Q: What is the target, and where does the binder sit?

A: It is a polymerase nucleotidyl transferase domain-containing protein from Hyphomicrobiales, possibly just one domain. The site spans strands, loops and helices, mixing acidic and hydrophobic surfaces. All structures and binding outcomes here come from calculation, with no experiments behind them.

Q: The target sequence is: MAEGRKYDYPPLLAPGAHYLSLPEVKSLVVDRFSAGYQSARLKLYQQLEEFIQLLLTNNILGDLAIDGSFLTEKPNPNDVDVLLTYDFDISTSLSQIQNDLIDQINTSYLFENVDSLAIVRYPRDHPLFGSAIDVATMSNHYGIENSEAWTKGYVVFRLWETKIGCRIRS

The starting 70-residue minibinder is: SEKERALREFRRAIHEDAGKQGQNILNRLRRRAKRRGTANSEEHQAKIREVEAAMTHLELEKEEREILAQ

Backbone model:
């Protein structure tokens, strides 16, 4: 093994997108691990849940993809990697408060253990459609590792669906 | 004309959006590479170059159109 190269842990999911509820994700990334690892993984899961609640209570609708070592057998992952993709039409109708939240998401400082990115998905008739910064290009890199390890599955939450299991704060 | 001004403002807005989104993507790629220890990997560097090229391509088209409009 080459010096300085990180070990790729086996993925928890078969390649491709998996549309799971939050309880199903908790079962996958927390409950199945040995007791010694569950406490740290539970903290990551709780931050993911709070991040999703923040989006829902502020009416930020889109697809939220979950990736990274959290979805592998790595014993002590440090982060949950999330990618929020929202439609261009939504992006043009957001309030100032919602735009400020999107900007904060893109600083990745809202939650200690959530590395977040929010990007616009462009429609076919938009000049930026299919460019290297459009979601189609970004999705080619999510859930796939082209290194010496595995092609990974990833989780997607469709935030407009009511059965993802999130609590809505009032 | 007002039509020419509106078109330039539309193109400027698109260009600014591409720059902002591209930079956010680059920032995320760099954060992940740092955490994973892959900042010097060819895969990471190639992805950085791909995003930067897309941002620069839009800049060149803007500049060419501005020159031709003179």
């Amino acid at each position: 093994m080459a010096e300085g190269r990180k070990y790729d842990y086996p993925p928890l999911l078969a390649p491709g997108a998996h549309y799971l509820s939050l309880p199903e994700v908790k079962s996958l990334v927390v409950d199945r691990f040995s007791a010694g690892y569950q406490s740290a993984r539970l903290k990551l899961y709780q931050q993911l849940e709070e991040f999703i609640q923040l989006l829902l209570t502020n009416n930020i609708l889109g697809d939220l993809a979950i990736d990274g070592s959290f979805l592998t057998e790595k014993p002590n992952p440090n982060d949950v990697d999330v990618l929020l993709t929202y439609d261009f039409d939504i992006s043009t109708s957001l309030s100032q408060i919602q735009n400020d939240l999107i900007d904060q998401i893109n600083t990745s400082y809202l939650f200690e253990n959530v590395d977040s990115l929010a990007i616009v998905r462009y429609p076919r008739d938009h000049p930026l459609f299919g460019s290297a910064i459009d979601v189609a290009t970004m999705s080619n890199h999510y859930g796939i590792e082209n290194s010496e390890a595995w092609t990974k599955g990833y989780v997607v939450f469709r935030l407009w669906e009511t059965k993802i299991g999130c609590r809505i704060r009032s | 004309s007002e039509k020419e001004r509106a078109l330039r403002e539309f193109r400027r807005a698109i260009h600014e959006d591409a720059g902002k989104q591209g930079q956010n993507i680059l920032n995320r790629l760099r954060r992940r590479a740092k955490r994973r220890g892959t900042a010097n990997s060819e895969e990471h560097q190639a992805k950085i170059r791909e995003v930067e090229a897309a941002m620069t391509h839009l800049e060149l088209e803007k500049e060419e159109r501005e020159i031709l409009a003179q």

How do we compare mutants?

A: Each is built on and judged against the working design, the best so far. Mutated residues are the binder's, and the partners they touch are the target's.

Q: Take Asp17Val, Arg31Gln, Arg32Lys and Lys47Thr. Asp17 grazes Tyr122 and Lys47 grazes His141. Arg31 touches Ser108, pairs with Asp115 and hydrogen-bonds to Ser116's backbone; Arg32 pairs with Asp67. Which way does binding move?

A: Sharply downward, by prediction. The pose shifts, with Val17 against Phe88 and Val120, Lys32 at Asp81 and Tyr142, and Thr47 bonded to His141. Neutral Gln31 cannot keep the salt bridge, one plausible cause.

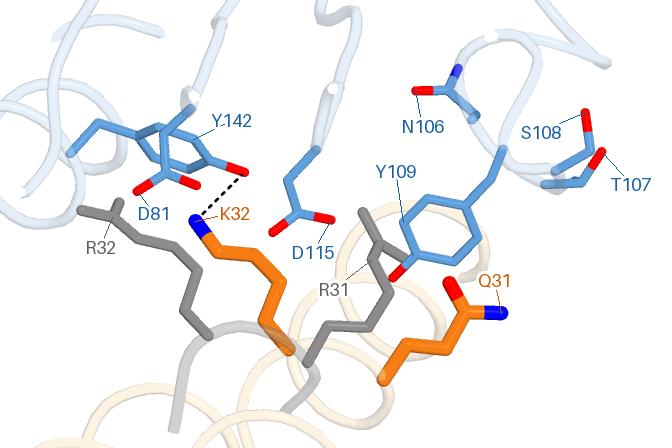
Arg32Lys and Arg31Gln near target Asp81, Asp115 and Tyr142, with old side chains gray, new ones orange and target residues blue. The close-ups each come from a single predicted structure, whose polar contacts are dashed; only those that persist from model to model count as bonds in the text.

Q: Glu63 has no steady partner. Can I order Glu63His without losing binding?

A: Yes, predicted binding holds steady. His63 rests on Pro127 while binder Arg31 leaves Ser108, perhaps an even trade. The working design stays.

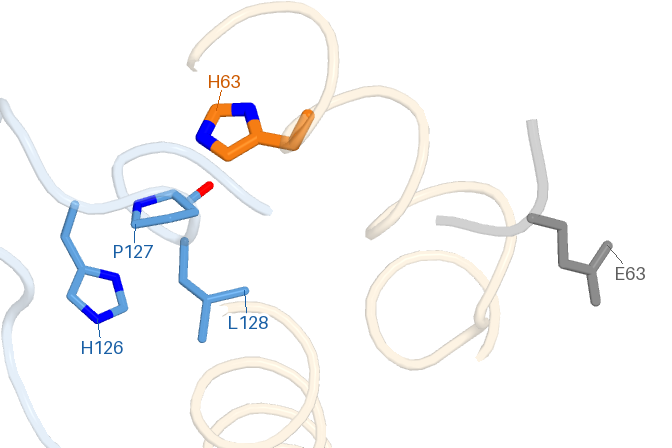
Glu63His near target Pro127, with the old binder overlaid on the new pose.

Q: Next are Gln21Arg, Arg28Asp, Arg31Ser and Glu50Arg. Gln21 lies against Ile119, Val120, Tyr122 and Ile133, bonding to the Val120 and Ile133 backbones. Arg28 engages Asp115, Leu117 and Val82's backbone, Arg31 shares Asp115, and Glu50 skims Ala132 and His141. Does the grip strengthen?

A: No, the modelled grip weakens greatly, and no reliable pose emerges. Replacing both arginines at Asp115, one with a like-charged acid, probably contributes.

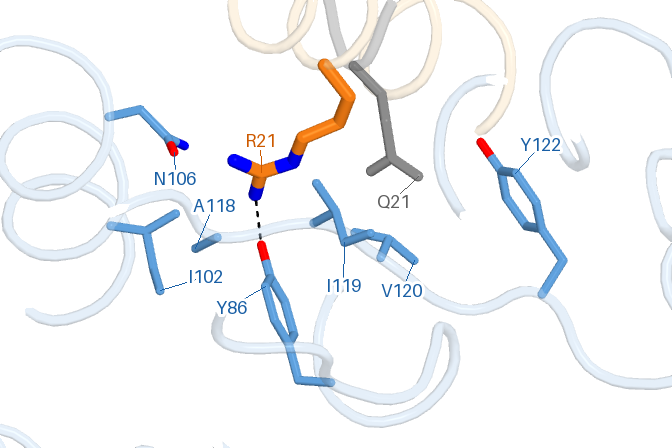
Gln21Arg near target Ile119, Val120 and Tyr122.

Q: Asp17 only brushes Tyr122. Is Asp17Glu affinity-enhancing or affinity-reducing?

A: It is expected to be enhancing, and becomes the working design. Glu17 hydrogen-bonds to Tyr122 and packs against it and Leu128. The extra methylene apparently supplies the missing reach.

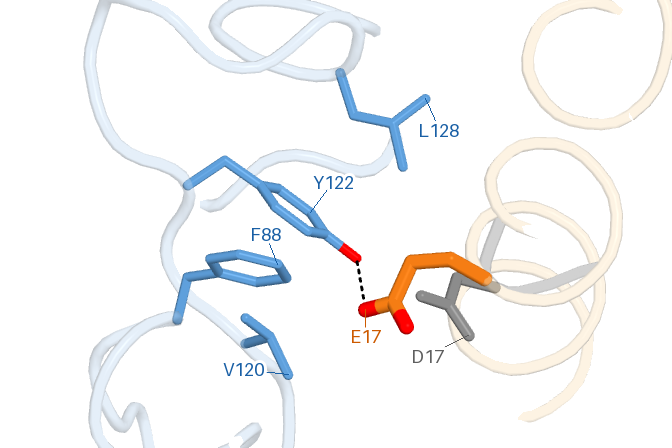
Asp17Glu beside target Tyr122 and Leu128.

Q: Consider Ala18Ser, Gln21Thr, Arg31Ile and Arg32Lys. Ala18 touches Leu128, Gln21 holds Val120 and Ile133, Arg31 holds Asp115, and Arg32 now engages Asp67, Asp81 and Gly143. Does binding rise?

A: No, it falls steeply in the prediction, leaving the placement uncertain. Threonine may be too short for Gln21's backbone bonds, and isoleucine cannot form a salt bridge.

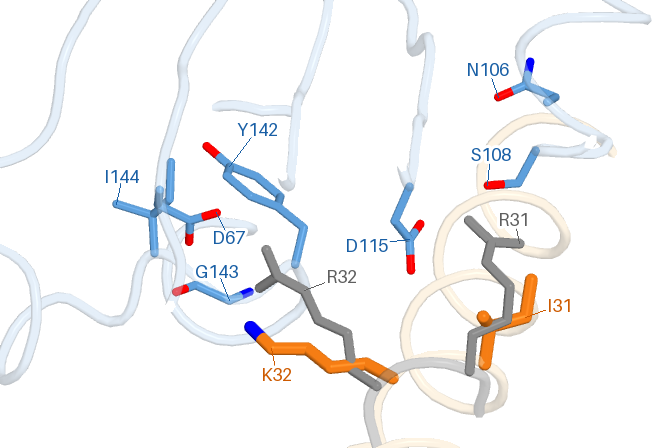
Arg32Lys and Arg31Ile near target Asp67 and Asp115, with the mutant overlaid on the earlier pose.

Q: Gly22 lies near Ile133, Leu29 skims His141 and Tyr142, and Arg28 and Arg31 pair with Asp115. How would you characterise Gly22Tyr, Arg28Gln, Leu29Gln and Arg31His?

A: Very unfavourable for predicted binding. Tyr22 meets Ile133, Gln28 bonds to Asp115, Gln29 bonds to Tyr142's backbone, and His31 touches Tyr109. The binder shifts, pulling its Gln21 off Val120. Added bulk and lost charge are both suspects.

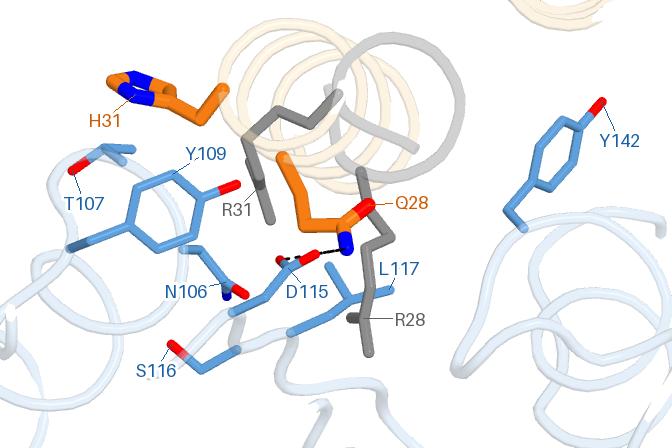
Arg28Gln and Arg31His near target Tyr109, Asp115 and Leu117.

Q: Arg35 forms salt bridges with Asp79, Asp81 and Asp115. Where does Arg35Lys take binding?

A: It stays put in the model, so Arg35 remains. Lys35 drops Asp81 but keeps Asp79 and Asp115, suggesting that either positive side chain serves here.

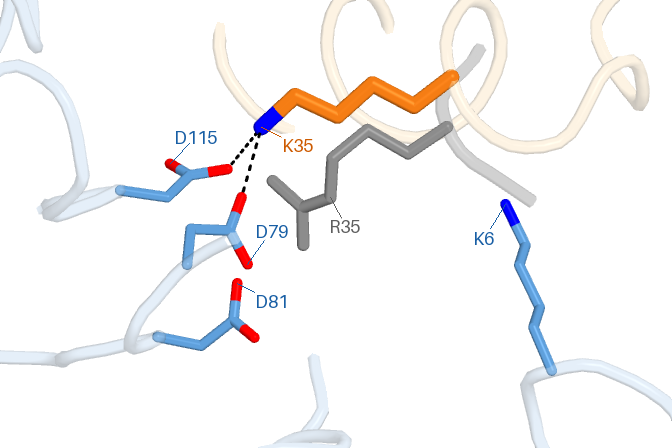
Arg35Lys near target Asp79, Asp81 and Asp115.

Q: Gln21 holds Val120 and Ile133, Arg31 and Arg32 pair with aspartates, and Glu50 touches Ala132. Is it safe to order Gln21Arg, Arg31Ile, Arg32Ala and Glu50Phe?

A: No, a large drop is predicted. In a shifted pose, Arg21 trades backbone bonds for Tyr86 and Ser91, Ile31 meets Thr107 and Tyr109, Ala32 makes little contact, and Phe50 reaches Thr137 and His141. The new packing seems a poor substitute for salt bridges.

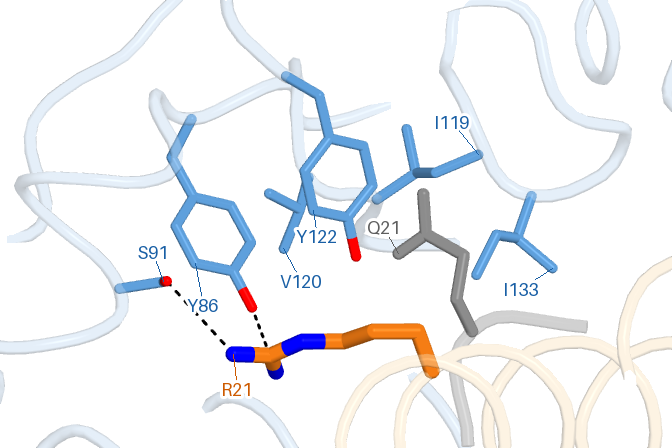
Gln21Arg near target Tyr86, Ser91 and Val120.

Q: Glu17 bonds to Tyr122 and touches Leu128. Would Glu17Met tighten the grip?

A: No, the computed grip weakens. Met17 leaves both to lie against His126. Length alone appears insufficient without a hydrogen-bonding tip.

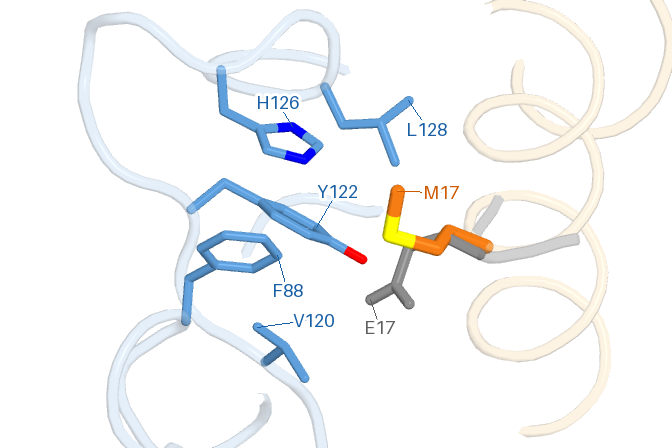
Glu17Met near target Tyr122, His126 and Leu128.

Q: Phe10 touches Pro127, Glu17 Tyr122, Arg31 Asp115, and Lys47 His141. Are Phe10Gly, Glu17Met, Arg31Gln and Lys47Gln together enhancing or reducing?

A: They are expected to be strongly reducing. The pose moves, Gly10, Met17 and Gln47 lack steady partners, and Gln31 just skims Thr107 and Tyr109. Stripping contacts along the helix likely compounds methionine's cost.

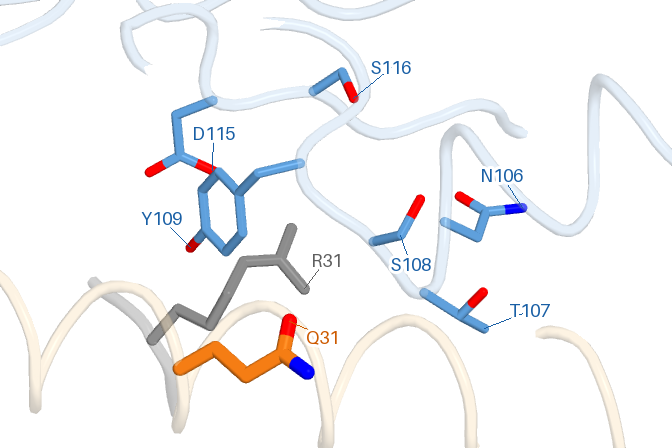
Arg31Gln near target Thr107, Tyr109 and Asp115.

Q: Ala18 touches Leu128, which Leu58 now only grazes; Lys47 touches His141 and Ala54 touches Ala132. Does binding rise after Ala18Gly, Lys47Gln, Ala54Glu and Leu58Glu?

A: No, predicted binding falls. Glu54 gains Ser131, Ile133 and a bond to Ala132's backbone, but Gly18 and Gln47 make only glancing contact and Glu58 none. Thinner hydrophobic cover over Leu128 may outweigh the gain.

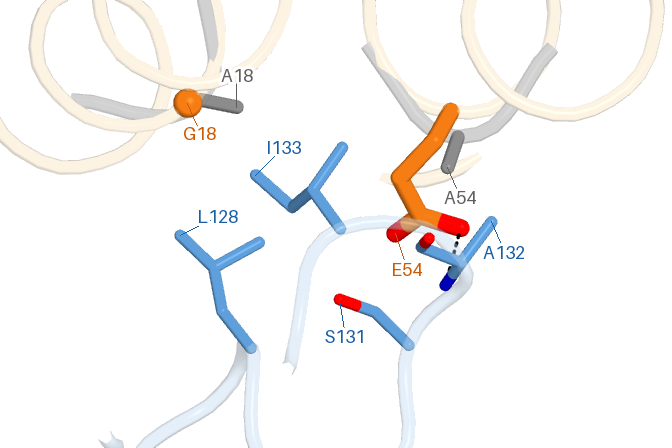
Ala54Glu and Ala18Gly near target Leu128, Ala132 and Ile133.

Q: Glu17 bonds to Tyr122, Gly19 has no partner, Leu58 grazes Leu128, and Glu63 now touches Pro127. What is the effect of Glu17Gln, Gly19Asn, Leu58Ile and Glu63His?

A: Favourable: predicted binding improves, and all four enter the working design. Gln17 bonds to His126, Ile58 packs against Leu128, and His63 keeps Pro127 while bonding to Asp125's backbone. Asn19 stays free. A closer fit around this target loop is the likely reason, though no single mutation can take credit.

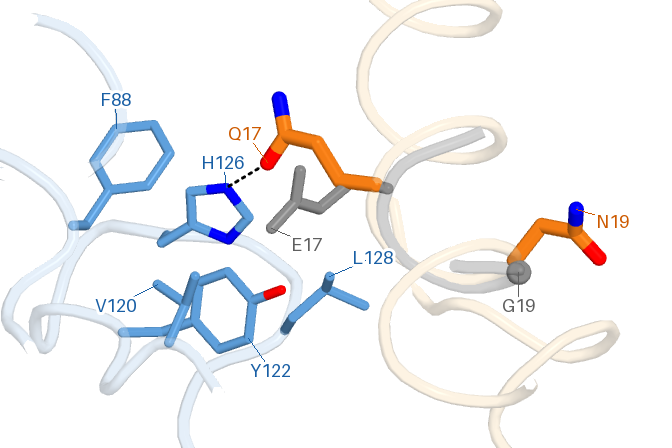
Glu17Gln and Gly19Asn, with target Tyr122, His126 and Leu128.

Q: Ala18 touches Leu128, Asn24 touches Asn106, Ile25 lies on Ile119 and Ile133, and Arg35 pairs with aspartates. Which way do Ala18Tyr, Asn24Met, Ile25Phe and Arg35Tyr move binding?

A: Far downward, in the model. Tyr18 adds Ser131 and Ile133, Phe25 adds Leu117 and Ile144, and Met24 keeps Asn106. Tyr35 swaps its salt bridges for contact with Asn78, and binder Lys20 loses Asp103 as the pose shifts. The rings may wedge the helix out of place.

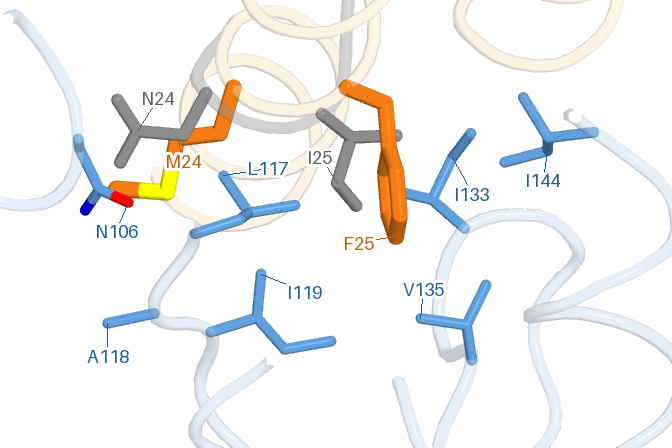
Ile25Phe and Asn24Met near target Asn106, Ile119 and Ile133.

Q: Gly22 sits just off Ile133. Can I order Gly22Asn without worry?

A: No, binding is predicted to drop sharply. Asn22 presses on Ile133, while binder Gln21 loses Tyr122 and Ile25 loses Ile119. There seems to be no room for a side chain, which also fits the earlier Gly22Tyr mutant.

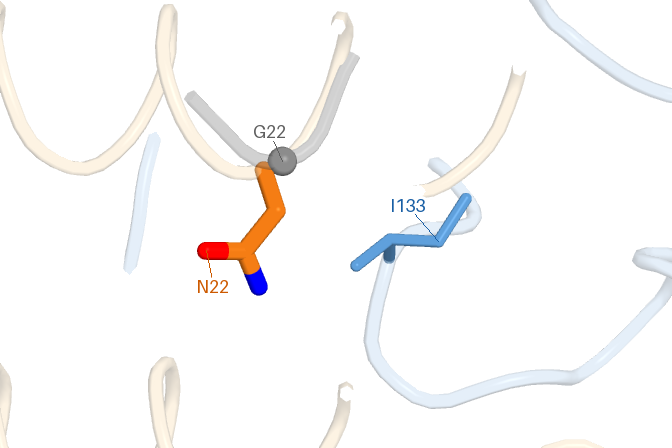
Gly22Asn beside target Ile133.

Q: Glu50 rests against Ala132. Would Glu50Gln strengthen the grip?

A: No, modelled binding stays roughly level, and Glu50 is retained. Gln50 makes the same contact, so charge appears unimportant here.

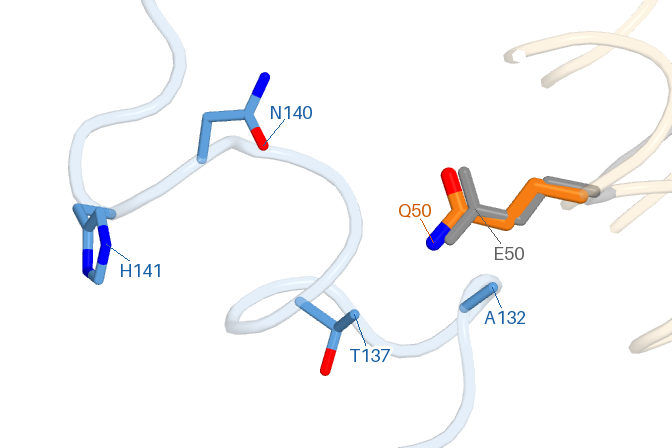
Glu50Gln near target Ala132.

Q: Gln17 bonds to His126, Ile25 lies on Ile119 and Ile133, Arg31 pairs with Asp115, and Glu50 touches Ala132. Do Gln17Arg, Ile25Leu, Arg31Glu and Glu50Gln enhance or reduce affinity?

A: A large reduction is expected. The pose shifts, taking Arg17 to Phe88 and Ser91, Leu25 to Met138 and Tyr142, Glu31 to Tyr109, and Gln50 to His141. Repulsion between Glu31 and Asp115 plausibly contributes.

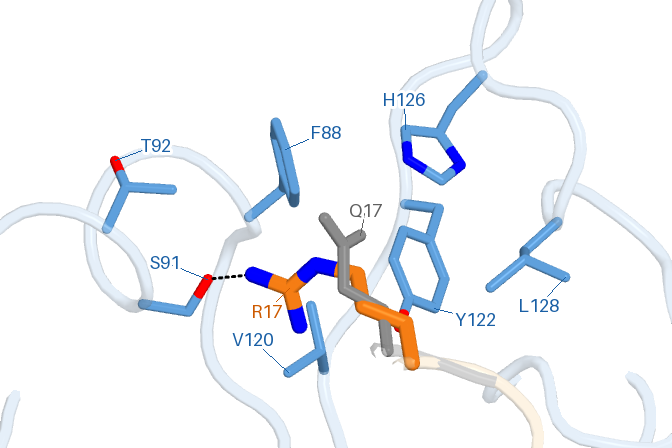
Gln17Arg near target Phe88, Ser91 and His126.

Q: Ile14 touches Pro127 and Leu128, His15 is free, Ala18 touches Leu128, and His63 engages Asp125 and Pro127. Does binding rise with Ile14Leu, His15Lys, Ala18Leu and His63Tyr?

A: No, it is predicted to fall. Leu14 keeps its partners, Lys15 stays free, and Leu18 adds Ile133. Tyr63 packs against His126 and Pro127 without the Asp125 bond, and binder Gln17 loses His126. Those hydrogen bonds may matter more than extra packing.

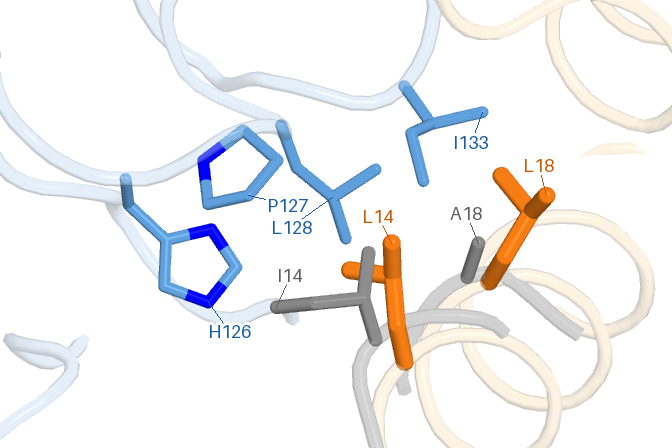
Ile14Leu and Ala18Leu near target Pro127, Leu128 and Ile133.

Q: Which design is best overall?

A: The one carrying Asp17Gln, Gly19Asn, Leu58Ile and Glu63His. It is predicted to bind far better than the start, with a confidently modelled interface.

Its sequence is: SEKERALREFRRAIHEQANKQGQNILNRLRRRAKRRGTANSEEHQAKIREVEAAMTHIELEKHEREILAQ

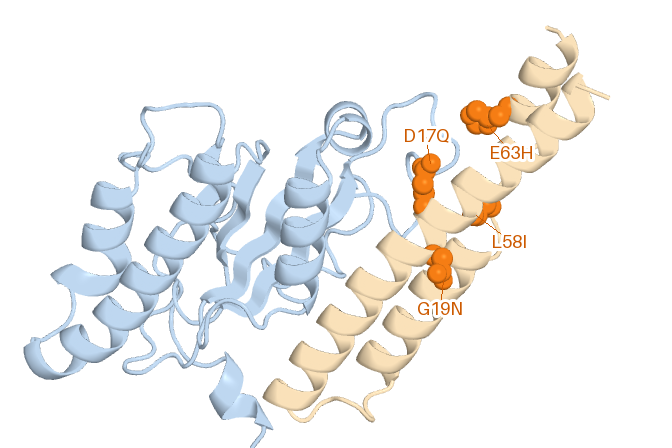
The final complex, with the target pale blue, the binder pale orange and side chains changed from the start as orange spheres.

Q: What does this target want from a binder?

A: The predictions favour positive residues along the binder's first helix: Arg28 and Arg31 at target Asp115, arginine or lysine at 35 near Asp79, and Lys20 at Asp103. Binder Gln21 bonds to the backbones of target Val120 and Ile133, with binder Ile25 packed alongside and Gly22 allowing a close approach.

At the target's Asp125 to Leu128 loop, they favour hydrophobic packing from binder Phe10, Ile14, Ala18 and Ile58, with hydrogen bonds from His63 and a long polar residue at 17, glutamate or glutamine.

They disfavour enlarging binder Gly22 or placing methionine at 17. Every mutant replacing binder Gln21, Arg28 or Arg31 also fares much worse, though always with other mutations present, so their individual importance is inferred.